# Nanobody design against a Bacillus DUF2513 domain-containing protein

Target sequence: MELKHDCIRDLLLALEKNLGLYRALKKSEILEMESLKKYSLEDIVYTISKLKEAGYIKAKFYLGGEFLVSEITYDGHQFLDNVRDPEVWAMTKTSASKVGGASLNILKEIALTYVKQKLGLS

Starting nanobody, numbered sequentially like the target: EVQLVESGGGVVQPGGSLRLSCAASGSTDNTSVMAWYRQAPGKQRELVALIFPSGNTDSADSVKGRFTISRVNAKDTVYLQMNSLRPEDTALYYCYMRKYYDDYSVSYWGQGTLVTVSS

This is the structural model for those sequences.
Amino acid sequence: MELKHDCIRDLLLALEKNLGLYRALKKSEILEMESLKKYSLEDIVYTISKLKEAGYIKAKFYLGGEFLVSEITYDGHQFLDNVRDPEVWAMTKTSASKVGGASLNILKEIALTYVKQKLGLS
Amino acid sequence: EVQLVESGGGVVQPGGSLRLSCAASGSTDNTSVMAWYRQAPGKQRELVALIFPSGNTDSADSVKGRFTISRVNAKDTVYLQMNSLRPEDTALYYCYMRKYYDDYSVSYWGQGTLVTVSS
């Protein structure tokens, strides 16, 4: 199962927009989000699973295929800081595809490098 | 449309402190990067400090431990607390915002506020 780059960013952005202090998001709510309709259920579930594994979100999976996402973690917000910039994200994807991998750690390191370059942190 | 207005610049003795503020006008959603840049006469504009939407901050090595950037989430106002000021900190200080839209971003610059450190 391939981890789709744009699904990572689109999901985090959609979660940031729709999660609240007292409002988790269930499967049906996430699947109805316009920015996520271009992804299959399998892509969305896989991306949530990997974001949870990396500690970027808190989510639960239930028997019968239901899931609930309750928050983006501190580490998840820091990752999003780096990939939010569309120019940084475009460069990150290009570099990641050249190394044949799209692991969250690889994306994080590449994105951080481009963020520093763009904003003038040497 | 966003407009950035800086304030708090002035003349201060070496070792002194100043607090710069920058107020953003217009509708914002707290998903922007905000930063301070500075430009001394005859030099290139350089990043001083930045704050991400997450609240994570970073700063130039030359000001680490002396300058602190902070943000008031409710008003999209950013501050730069400058302590232990040195003559080399003398510059025009600019507020900067990078606002993100779905597929593009826009950069906004303030007009600048002058900080002069001299005895």

All structures and binding outcomes here are computed predictions, not laboratory measurements.

## Step 1: F52->Y

Relative to the starting design, our initial template, F52->Y makes the predicted interaction much weaker. In CDR2, F52 rests against the target's D81, V115 and L119. The tyrosine variant has no reliable pose, perhaps because this partly hydrophobic site cannot accommodate a hydroxyl.

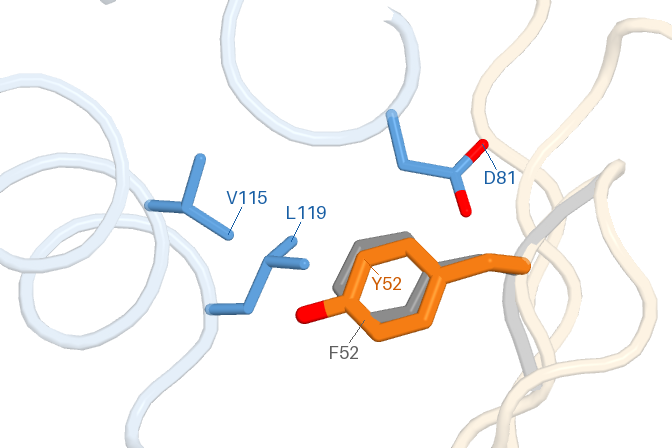
F52->Y beside target D81, V115 and L119, with the old side chain gray, the new one orange and target residues blue. Dashes in these pictures mark polar contacts in a single prediction; the description keeps to bonds found in a majority of the models.

## Step 2: R98->N

R98->N leaves the nanobody a weaker predicted binder, with no well-defined placement. R98, in CDR3, forms salt bridges with target D85 and E87, despite lying against the like-charged K118. Short, neutral asparagine cannot supply that charge pairing, which probably explains the loss.

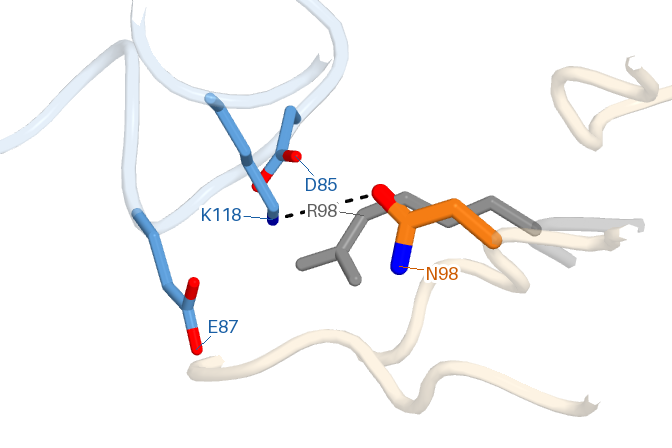
R98->N with target D85, E87 and K118.

## Step 3: S54->G

The S54->G variant is modelled to bind far less strongly than the template, and its pose is uncertain. In CDR2, S54 touches target H77 and hydrogen-bonds to D81 through both backbone and side chain. Glycine removes the hydroxyl and may also loosen the loop.

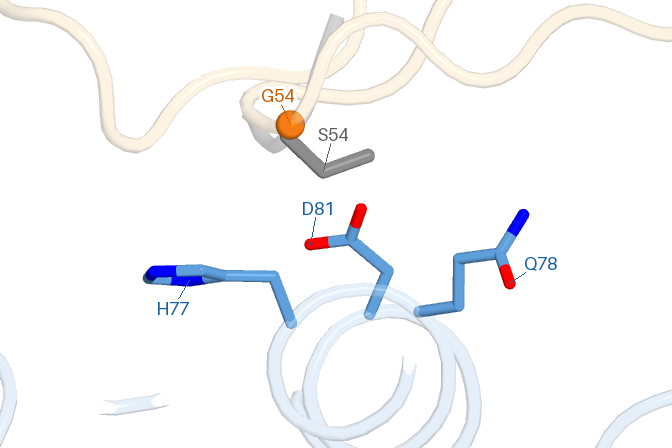
S54->G with target H77, Q78 and D81.

## Step 4: N56->R

Compared with the template, N56->R is predicted to enhance affinity. N56, in CDR2, only grazes target Y74, Q78 and D81, whereas arginine lies against Q78 and hydrogen-bonds to N82. Its length and polar tip seem to suit this helix. Elsewhere, binder D102 gains a backbone hydrogen bond to target R9, and binder R98 stops packing against K118. This variant becomes the template.

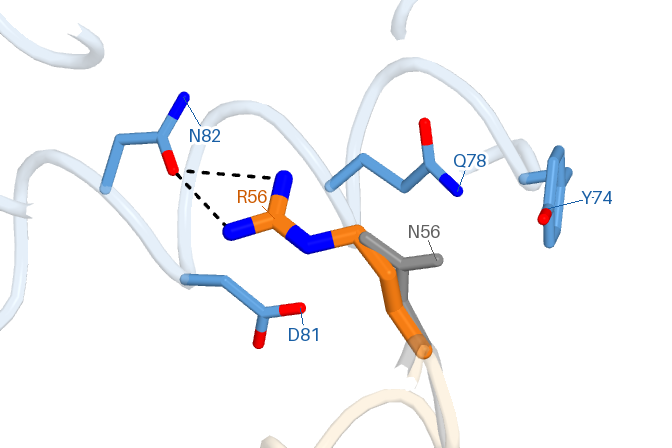
N56->R with target Y74, Q78, D81 and N82.

## Step 5: F52->L/R56->K

After F52->L/R56->K, the nanobody is expected to bind much more loosely, and no dependable pose emerges. Leucine lacks the flat ring that meets target D81, V115 and L119. Lysine keeps the charge but may not reproduce arginine's bond to target N82. Either change could be responsible.

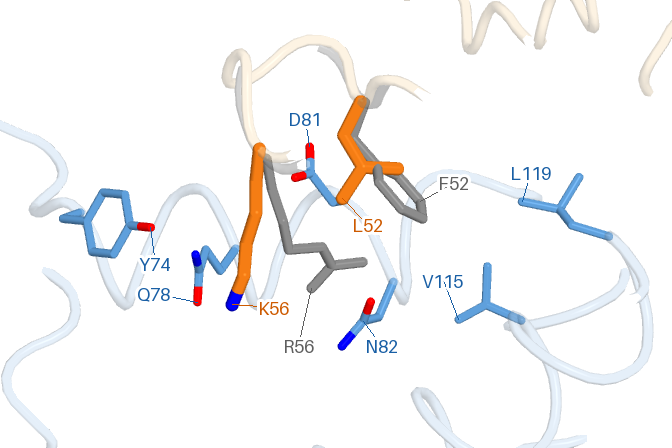
F52->L/R56->K laid onto the template's pose, with target Q78, D81, N82, V115 and L119.

## Step 6: S54->N/Y100->F

S54->N/Y100->F makes the computed interaction far weaker than the template's, leaving the placement unresolved. Asparagine may be too bulky for serine's position beside target H77 and D81. In CDR3, phenylalanine keeps the ring that Y100 sets against target R84 and D85, but drops the hydroxyl. This step alone cannot separate the effects.

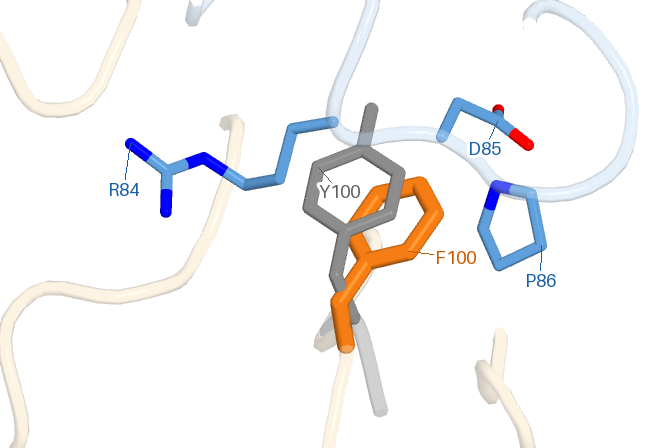
Y100->F in the variant laid onto the template's pose, with target R84, D85 and P86.

## Step 7: L50->M/R56->N

L50->M/R56->N leaves a much weaker predicted binder without a trustworthy pose. Restoring N56 gives up arginine's contacts with target Q78 and N82, but the starting design docks with N56. Suspicion therefore falls on methionine too: branched L50, in CDR2, may fit target L119 and L121 better than a flexible chain does.

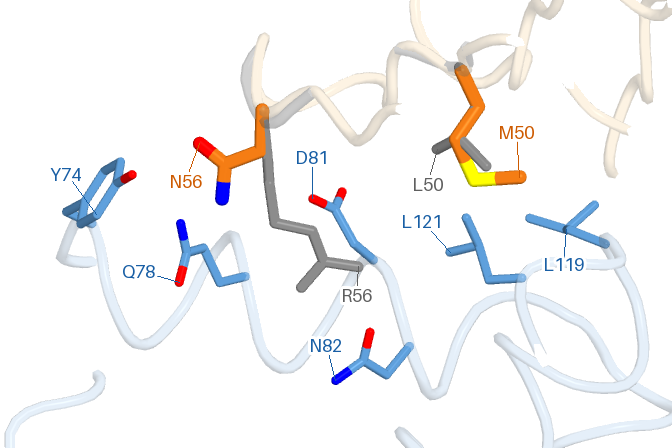
L50->M/R56->N laid onto the template's pose, with target Q78, N82, L119 and L121.

## Step 8: D58->Y/Y96->I

The D58->Y/Y96->I variant is modelled to bind less strongly than the template. In CDR2, Y58 touches target L121 as aspartate does. In CDR3, Y96 brushes target L119, while isoleucine makes no lasting contact.

Binder R56 gains a salt bridge to D81, but F52 loses L119, R98 loses E87 and D102 loses R9. These scattered losses suggest a shifted fit, attributable to neither replacement alone.

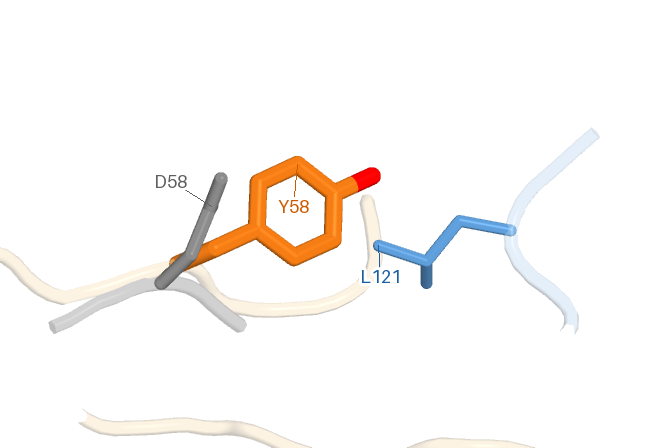
D58->Y with target L121.

## Step 9: R56->N/R98->H

R56->N/R98->H is predicted to reduce affinity sharply, and the variant finds no settled pose. As in step 7, it surrenders arginine's contacts with target Q78 and N82. Histidine, shorter and mostly neutral, is also unlikely to sustain R98's salt bridges to target D85 and E87, consistent with step 2.

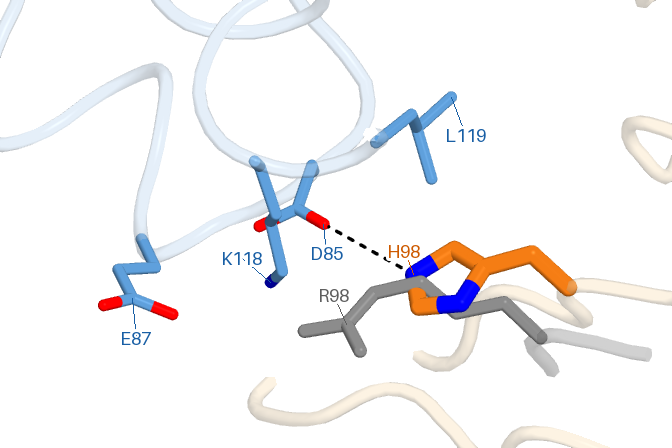
R98->H with target D85, E87, K118 and L119.

## Step 10: R56->Y

After R56->Y, the nanobody is expected to bind more loosely. Tyrosine only skims target Q78 and D81, and the hydrogen bond to N82 disappears, although binder R98 again packs against K118. Bulk alone apparently cannot replace arginine's flexible reach.

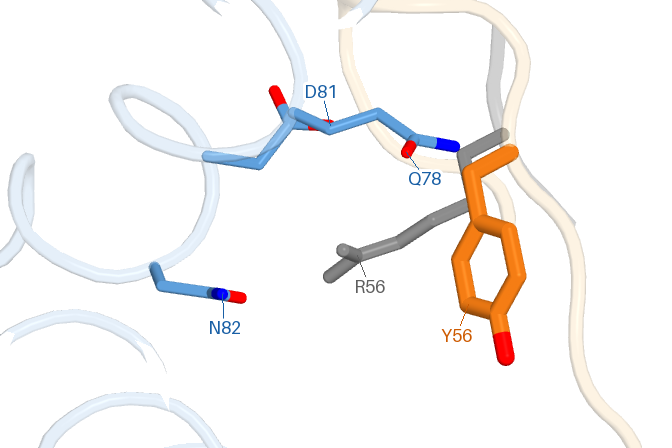
R56->Y with target Q78, D81 and N82.

## Step 11: F52->A/Y100->R

Relative to the template, F52->A/Y100->R makes the predicted interaction much weaker, with no credible pose. Alanine removes most of the surface that meets target V115 and L119, while arginine would bring positive charge near target R84. Both are plausible causes.

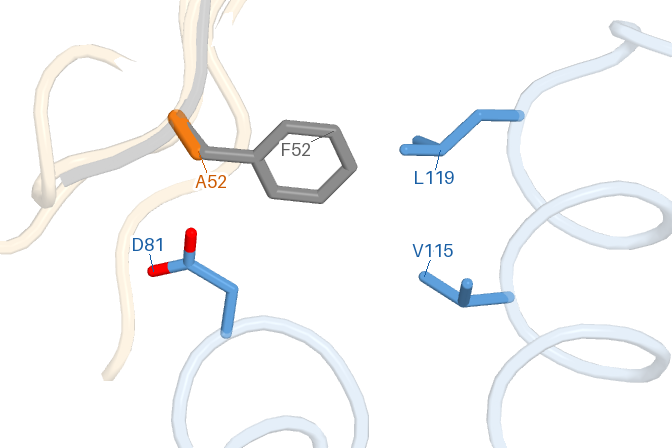
F52->A in the variant laid onto the template's pose, with target D81, V115 and L119.

## Step 12: Y100->F/D102->S

Y100->F/D102->S leaves the nanobody a stronger predicted binder and becomes the template. F100 still rests on target R84 and D85, and S102, also in CDR3, keeps the backbone bond to target R9. These unchanged contacts do not explain the gain, though removing a negative charge near target D10 might help. Phenylalanine is tolerated here, which points to S54->N as the likelier problem in step 6.

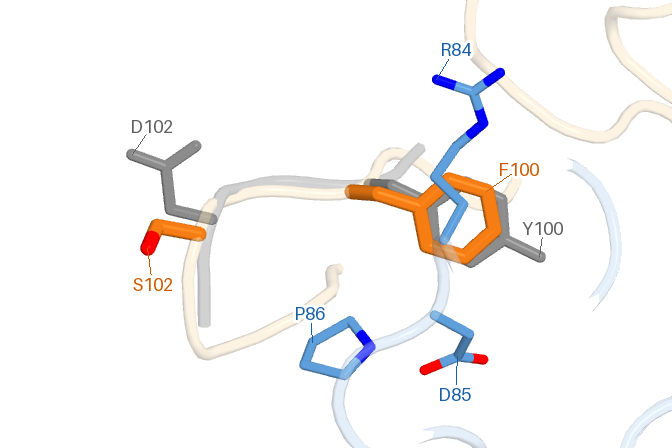
Y100->F/D102->S with target R84, D85 and P86.

## Step 13: D58->E/F100->Y

The D58->E/F100->Y variant is modelled to bind less strongly than the template. E58 still touches target L121, and Y100 still meets R84 and D85, so the contacts offer no explanation. The result fits a preference for phenylalanine at 100, but the longer acid at 58 could equally be responsible.

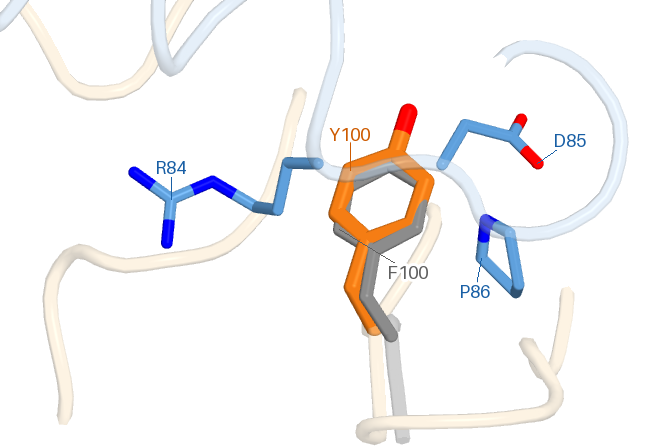
F100->Y with target R84, D85 and P86.

## Step 14: S59->R/S102->Y

S59->R/S102->Y is predicted to enhance affinity over the template and is carried forward. In CDR2, position 59 has only glancing contact with target L121, before and after. Y102 keeps the backbone bond to target R9, adds a hydrogen bond to D10, and packs against D10 and L13. A ring with a polar tip suits such a mixed surface and probably drives the gain, though neither replacement is tested alone.

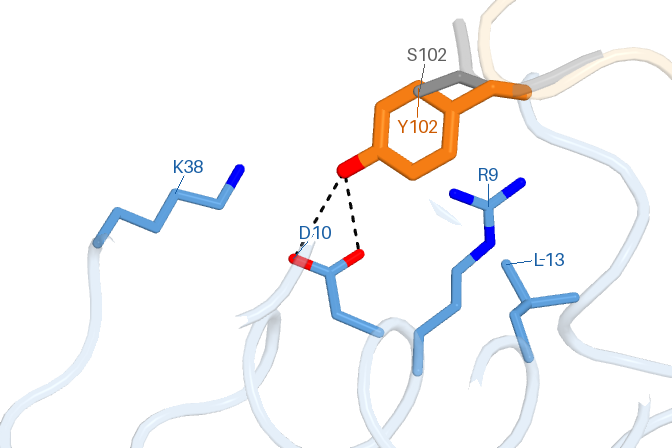
S102->Y with target R9, D10, L13 and K38.

## Step 15: R56->S/Y102->S

After R56->S/Y102->S, the nanobody is expected to bind more loosely. In this template, R56 packs against target Q78 and hydrogen-bonds to its backbone and to N82; serine manages only a bond to Q78. S102 keeps the backbone bond to target R9 but loses D10 and L13. Both truncations may contribute, and the template stands.

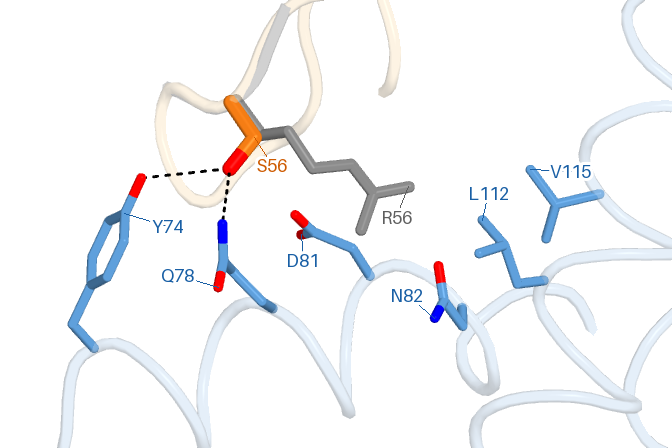
R56->S with target Y74, Q78, D81 and N82.

## The resulting design

The best design comes from step 14 and differs from the start by N56->R/S59->R/Y100->F/D102->Y. Its interface is modelled with confidence, and its predicted binding is far stronger than the starting design's.

Final sequence: EVQLVESGGGVVQPGGSLRLSCAASGSTDNTSVMAWYRQAPGKQRELVALIFPSGRTDRADSVKGRFTISRVNAKDTVYLQMNSLRPEDTALYYCYMRKFYYDYSVSYWGQGTLVTVSS

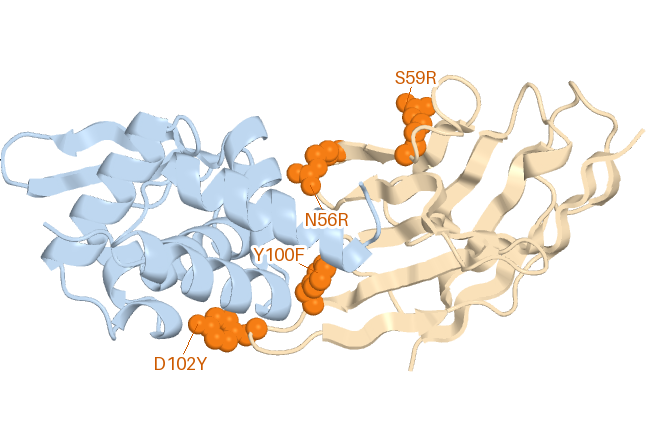
The final complex, with the target pale blue, the binder pale orange and side chains that differ from the start as orange spheres.

## What the target wants

The predictions favor hydrophobic cover for target V115, L119 and L121, supplied by binder L47, L50 and F52. Framework Y37 adds a hydrogen bond to the backbone of target L119.

Along the target's helix from H77 to N82, they favor small, hydrogen-bonding serine at binder position 54 and far-reaching arginine at 56. In CDR3, they favor arginine at 98 for target D85 and E87, phenylalanine at 100 against R84 and D85, and tyrosine at 102 against D10 and L13. The contribution of binder R59 remains unclear.

The predictions argue against tyrosine at binder position 52, glycine at 54, asparagine or tyrosine at 56, and losing the charge at 98. Smaller residues at 52, methionine at 50, asparagine at 54 and larger residues at 58 also look unfavorable, though that evidence comes from paired replacements.